User: How does this 64-residue minibinder sit on its target, a bacterial isochorismatase?

Target: MADKTALVVIDTQVGFFETPGLPPVPNGERLLENIEGLIRRAREADVAVVHVRHADGPGHPLERGTKGWETHPRVAPQDGEPVVDKETPDSFLRTTLGEELESRGIGRLILAGMQTEYCVDTTCRRAFGLGYNVTLAADAHGTFDGENLTAAQVVAHHNEVMGNGFAEVVPARELSFENPVGA

Starting binder: GERDMYEVIRRLARKYENMFVFRFGRYLLIPARKGNTTYRYIFVVRKAGDRRLVRLVYYEETKQ

In silico complex, binder last:
Amino acid sequence: MADKTALVVIDTQVGFFETPGLPPVPNGERLLENIEGLIRRAREADVAVVHVRHADGPGHPLERGTKGWETHPRVAPQDGEPVVDKETPDSFLRTTLGEELESRGIGRLILAGMQTEYCVDTTCRRAFGLGYNVTLAADAHGTFDGENLTAAQVVAHHNEVMGNGFAEVVPARELSFENPVGA
Amino acid sequence: GERDMYEVIRRLARKYENMFVFRFGRYLLIPARKGNTTYRYIFVVRKAGDRRLVRLVYYEETKQ
Repeated sequence: MADKTALVVIDTQVGFFETPGLPPVPNGERLLENIEGLIRRAREADVAVVHVRHADGPGHPLERGTKGWETHPRVAPQDGEPVVDKETPDSFLRTTLGEELESRGIGRLILAGMQTEYCVDTTCRRAFGLGYNVTLAADAHGTFDGENLTAAQVVAHHNEVMGNGFAEVVPARELSFENPVGA
Repeated sequence: GERDMYEVIRRLARKYENMFVFRFGRYLLIPARKGNTTYRYIFVVRKAGDRRLVRLVYYEETKQ
């Protein structure tokens, strides 16, 4: 029965935070603190932590094989925590994520990471469509300022949209890592 | 100053042997190569009516 929970940390990679010439991620320090805290609590509760890592082409901040491509050291994987490599915004498409989750009996996902309107958006919608129970950690995803919207506006918009038909949207400090009673 | 985004991209494409264009929020990141030298241009993008204008905010070249 697929009733266990996994924390899925999406694309929290060095290149988003430490690429010369790019501005700091708005609220990036707080974002990393929140994700770090989620990982610690998941580990303490014996909840699976799965890391997703995006690879892109030459010169991109997340170019495969570069320092920027590596998972940020503050949220680094431990032994036993799978690292799933991907090349699209959809964390499931042509990756091992589905297999990793199924083999662990996972039916509920808690999502965190980057970027709110790309990989987090896509993965949230896809996970819902695949039948997972999805929780989006309201203050543990983020992005950069765009042409039209600030990062804060994008985050708030996505929390509203995802919470209306795709996921339960819950602040990180209010999340429960225990399996649902009566599952 | 600010320049037209398409014109900048076209000029850089003619100048370099290998060039890629990435959007990163409101930033335009263009890695390029000519001979043994790699280049990184980062522009901030601003919308002005129907046009997009760019201003260079970072430039780096690295010889091998």

Advisor: It lays a four-stranded sheet against several target loops. Binder F24 nestles among target F16, L22, P61 and F144. Binder F20, F22, L29 and P31 line the target's P58 to P61 stretch, while binder Y27, I42 and Y58 cover target P20 to P23. Binder R26 forms a backbone hydrogen bond with target D145, and binder R23 and R52 form salt bridges with target E147.

All structures and binding effects here are computed estimates, untested by experiment. Each trial modifies the best design so far, called the parent sequence.

User: Which way does affinity move with I to K at position 42?

Advisor: Sharply downward, by prediction. Binder I42, on the third strand, rests against target G21 and L22, and with lysine no reliable bound arrangement emerges. A charge is probably poorly tolerated on this nonpolar patch.

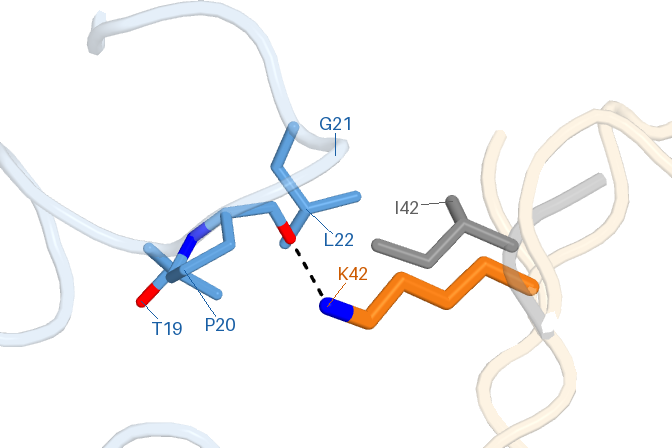
I to K at position 42, with the old side chain gray, the new one orange, and target T19, P20, G21 and L22 blue. These views use one predicted model apiece and draw its polar contacts as dashes; the description keeps to bonds found in a majority of the models.

User: Does F to E at position 24, together with R to K at position 52, cost any binding?

Advisor: Yes, a large loss is predicted. The variant has no dependable placement on the target. Glutamate would put a charge in the hydrophobic pocket that binder F24 fills, while lysine keeps the positive charge facing target E147. That makes position 24 the likelier cause, though this trial cannot separate them.

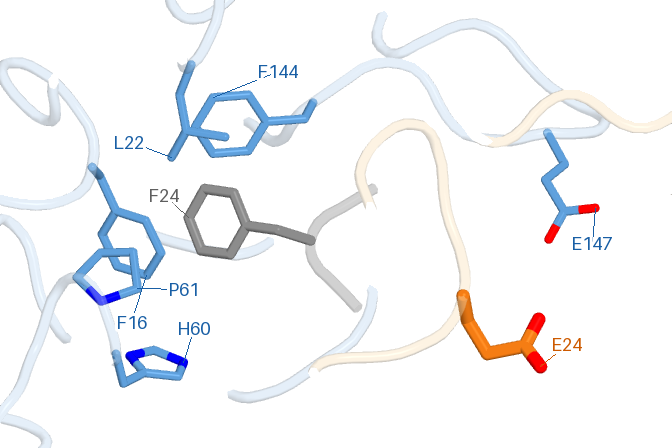
F to E at position 24, overlaid on the parent sequence's pose, with target F16, L22, P61 and F144.

User: Is complex formation favored or disfavored by R to Q at position 26?

Advisor: Neither, in the model, so the parent sequence stays. This binder loop residue loses contact with target E147 but still meets G146 and hydrogen-bonds to D145. That bond joins two backbones, which may explain why the side chain can change.

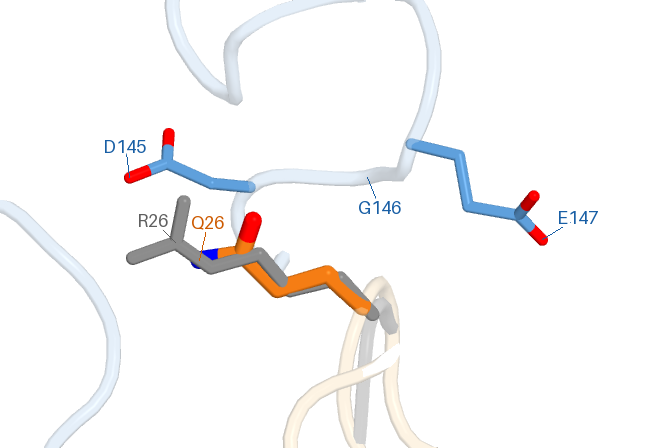
R to Q at position 26, beside target D145, G146 and E147.

User: Does the binder bind better with G to R at position 25?

Advisor: No, it is predicted to bind worse. Binder G25 only grazes target F144 to G146. Arginine hydrogen-bonds to target Q115 and T143, pairs with E117 and leans on Y118 and F144. However, binder F24 loses target P61, and binder R26 loses its backbone bond to target D145. Accommodating the arginine seems to displace the loop at a net cost.

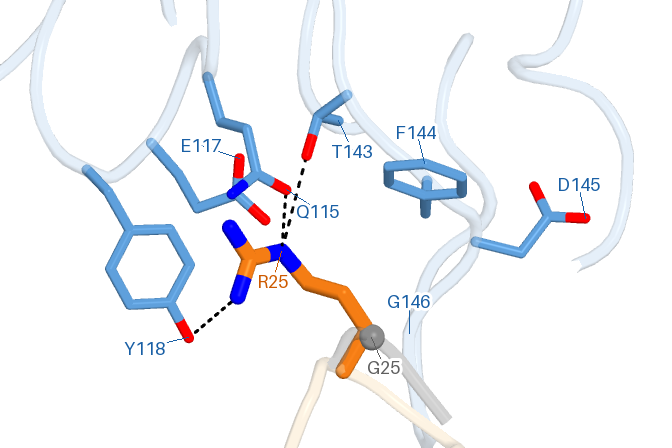
G to R at position 25, among target Q115, E117, Y118, T143 and F144.

User: What is the expected outcome of F to Q at position 22?

Advisor: Probably diminished binding. Both side chains reach target H60 from the binder's first strand, but a flat ring plausibly fits against histidine better than a flexible amide does.

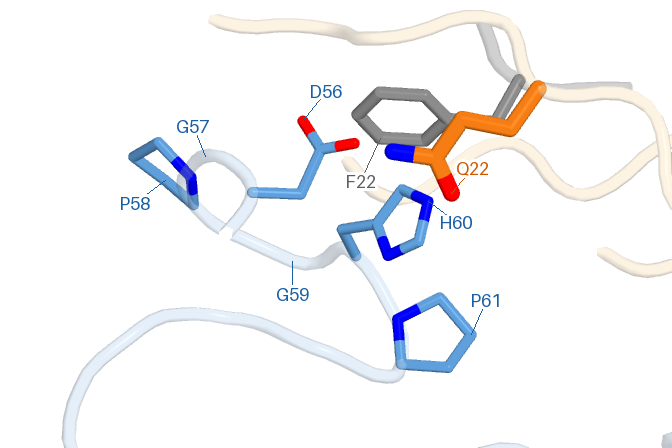
F to Q at position 22, facing target D56 through P61.

User: Good or bad for binding: F to W at position 20?

Advisor: Neither, by prediction, and the substitution is not kept. Either ring lies against target P58, and the larger one finds no new partner.

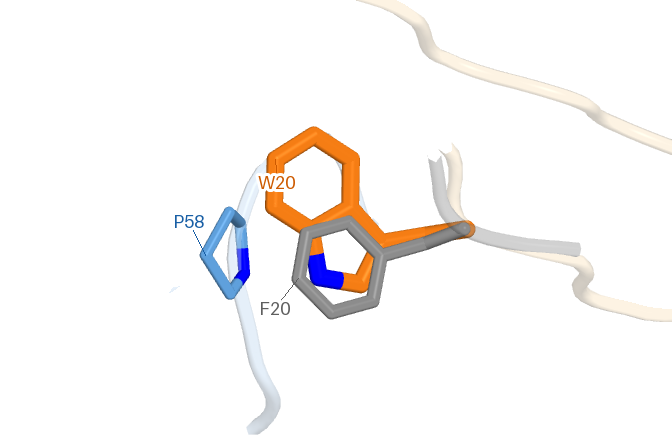
F to W at position 20, next to target P58.

User: Where does affinity go with F to L at position 20 plus F to Y at position 24?

Advisor: Downward, in the model. Binder L20 only brushes target P58, where phenylalanine sits snugly. Binder Y24 keeps the pocket contacts and adds a hydrogen bond to target H60. Looser packing at position 20, the cost of burying a hydroxyl at position 24, or both could be responsible.

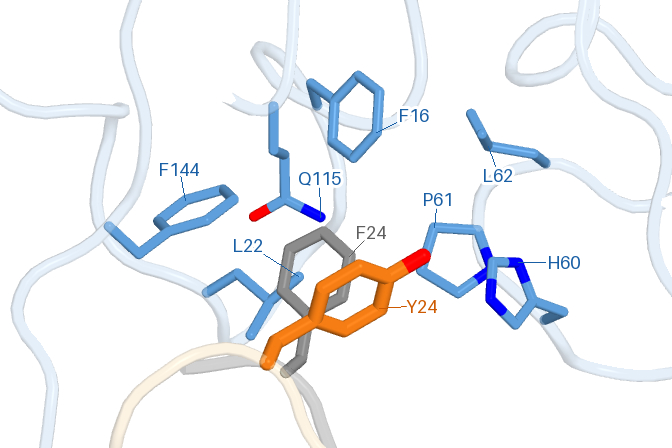
F to Y at position 24, among target F16, L22, H60, P61 and F144.

User: Does P to T at position 31 cost anything?

Advisor: No, predicted binding holds, and the parent sequence is unchanged. Threonine takes over proline's contact with target G59, which binder F22 now also reaches. The proline ring appears dispensable here.

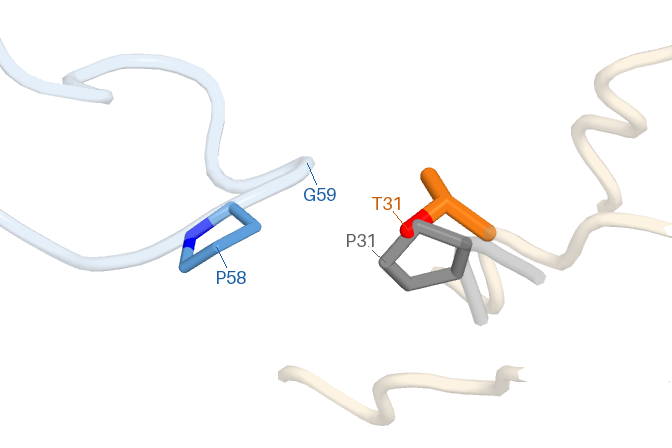
P to T at position 31, near target P58 and G59.

User: Does F to P at position 24 favor or disfavor the complex?

Advisor: It is predicted to disfavor it strongly. Binder F24 fills the pocket between target F16, L22, P61 and F144, whereas the proline variant finds no convincing way to dock. Proline offers less reach and lacks a backbone NH, so it may both empty the pocket and distort the strand.

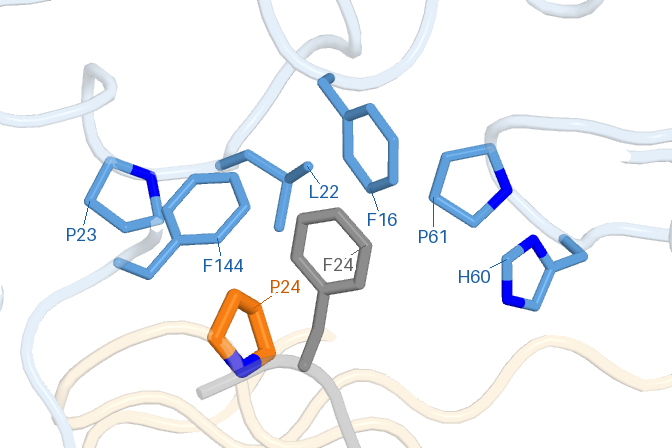
F to P at position 24, with target F16, L22, P61 and F144.

User: Is binding better with R to Q at position 40?

Advisor: No, it is modeled as about the same, so arginine stays. Binder R40 skims target T19, P20 and G59, and glutamine skims only G59. There seems to be little to lose.

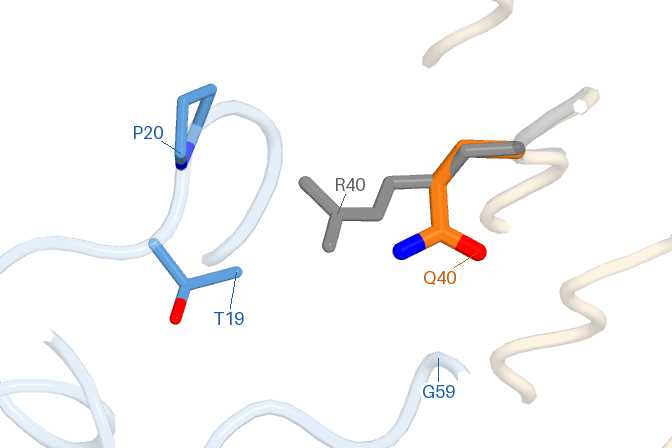
R to Q at position 40, near target T19, P20 and G59.

User: What should we expect from R to T at position 52?

Advisor: Binding is expected to be unchanged, and the substitution is not carried forward. Threonine gives up the salt bridge to target E147 and has no lasting contact. Binder K47 now meets E147, perhaps compensating.

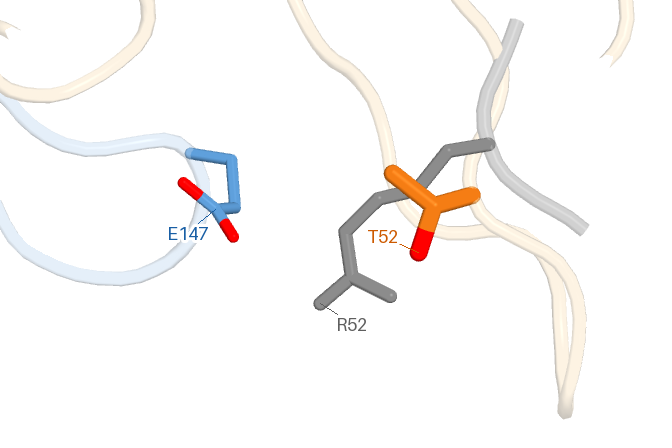
R to T at position 52, with target E147.

User: Is F to Y at position 22 good or bad for binding?

Advisor: Good, by prediction, and this variant becomes the parent sequence. Tyrosine keeps the ring against target H60, adds packing with P58 and hydrogen-bonds to the P58 backbone. Given glutamine's result, polarity here seems useful when an aromatic ring holds it in place.

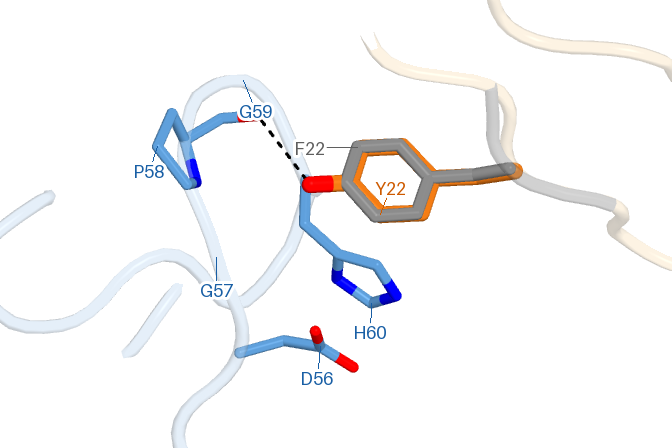
F to Y at position 22, facing target D56 through H60.

User: Which direction does affinity take with Y to L at position 27?

Advisor: Predicted affinity stays put, so tyrosine remains. Binder Y27, on the second strand, covers target L22 and P23. Leucine keeps only P23, and binder I42 also loses target L22. The contacts do not explain why these losses are tolerated.

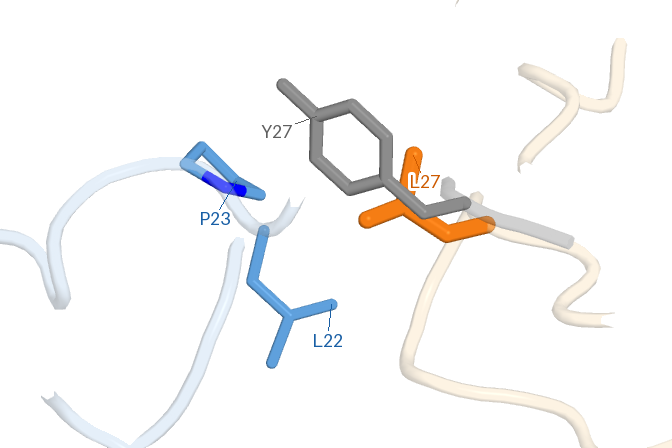
Y to L at position 27, beside target L22 and P23.

User: Does F to I at position 24 cost us binding?

Advisor: No, a gain is predicted, and I24 joins Y22 in the parent sequence. Isoleucine keeps target L22, P61 and F144 but gives up the ring's contacts with F16 and H60. Contacts alone do not account for the gain. A compact, beta-branched hydrophobic residue may suit both the strand and the pocket.

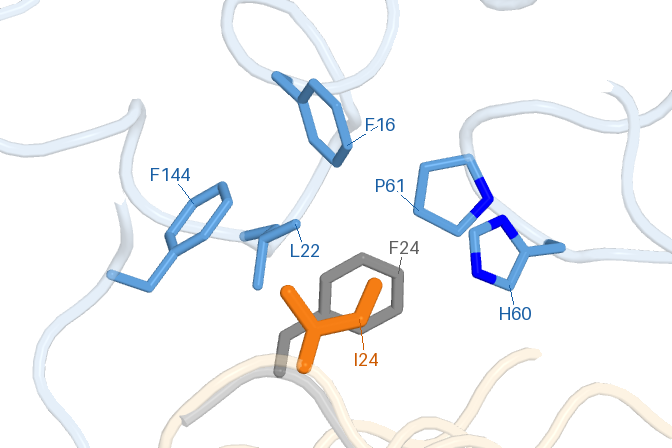
F to I at position 24, among target F16, L22, H60, P61 and F144.

User: Is the complex favored or disfavored by R to I at position 26 with V to I at position 57?

Advisor: Favored, in the model, and both enter the parent sequence. Like arginine, binder I26 lies against target D145 and G146 and makes the backbone bond to D145. Binder I57 lightly reaches target G21 and P23, where valine has no stable contact, while binder I24 loses target L22. These small shifts give no clear explanation, and neither substitution can be credited alone.

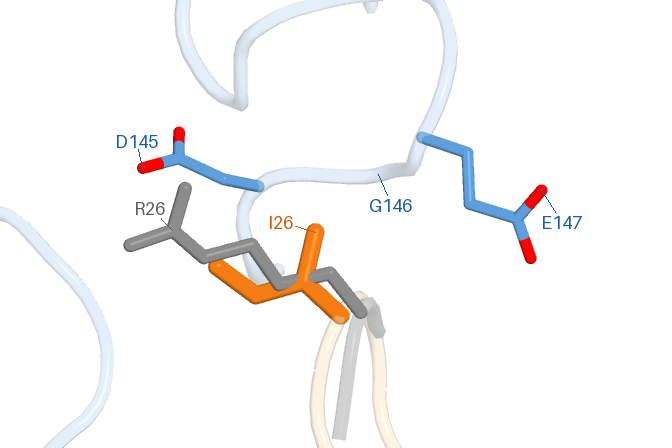
R to I at position 26, beside target D145, G146 and E147.

User: Does it bind better with R to P at position 23 and I to M at position 42?

Advisor: No, it is predicted to bind far worse. Proline removes binder R23's salt bridge to target E147, while methionine retains target G21 and L22. Binder Y22 gains target G59, and target L22 trades binder Y27 for I24. The lost charge pair and a proline within the strand are plausible causes, but methionine may contribute.

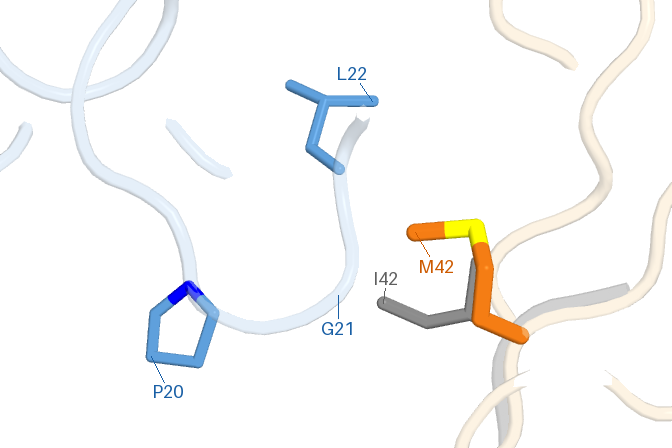
I to M at position 42, against target P20, G21 and L22.

User: What is the likely outcome of F to W at position 20 with K to T at position 47?

Advisor: Essentially unchanged predicted binding, so neither is kept. Tryptophan again preserves the contact with target P58. Binder K47 only grazes target E147 and N148, while threonine hydrogen-bonds to E147. That bond may do little more than replace one to water.

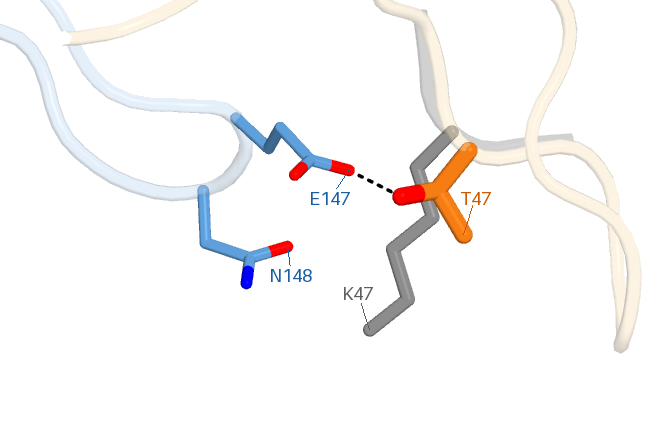
K to T at position 47, near target E147 and N148.

User: Which design is best overall?

Advisor: The one combining F to Y at position 22, F to I at position 24, R to I at position 26 and V to I at position 57. It is predicted to bind far better than the start, with a confidently modeled interface.

Final binder: GERDMYEVIRRLARKYENMFVYRIGIYLLIPARKGNTTYRYIFVVRKAGDRRLVRLIYYEETKQ

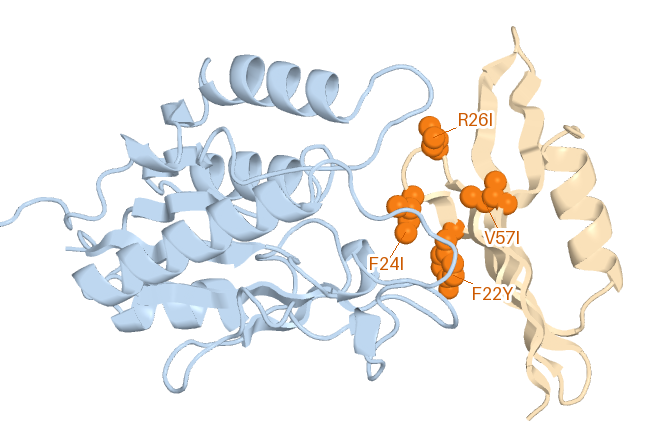
The final complex, with the target pale blue, the binder pale orange and side chains that differ from the start as orange spheres.

User: What does this target want from a binder?

Advisor: The predictions favor a largely hydrophobic sheet face against its loops. At binder position 24 they favor isoleucine, against target P61 and F144, and at position 22 tyrosine, which meets target H60 and bonds to the P58 backbone. They also support isoleucine at binder position 42, over target G21 and L22, and possibly an aromatic ring at position 20.

In the binder's loop, they favor glycine over arginine at position 25 and an intact backbone bond from position 26 to target D145. Several side chains allow that bond, and isoleucine does best when paired with binder I57. Binder R23 seems worth keeping opposite target E147, although its role is never isolated. Binder positions 27, 31, 40, 47 and 52 tolerate the substitutions tried.

The predictions argue against charges on the nonpolar patches, proline in the first strand, losing the ring at position 22, and new contacts that come at the expense of the loop's backbone bond.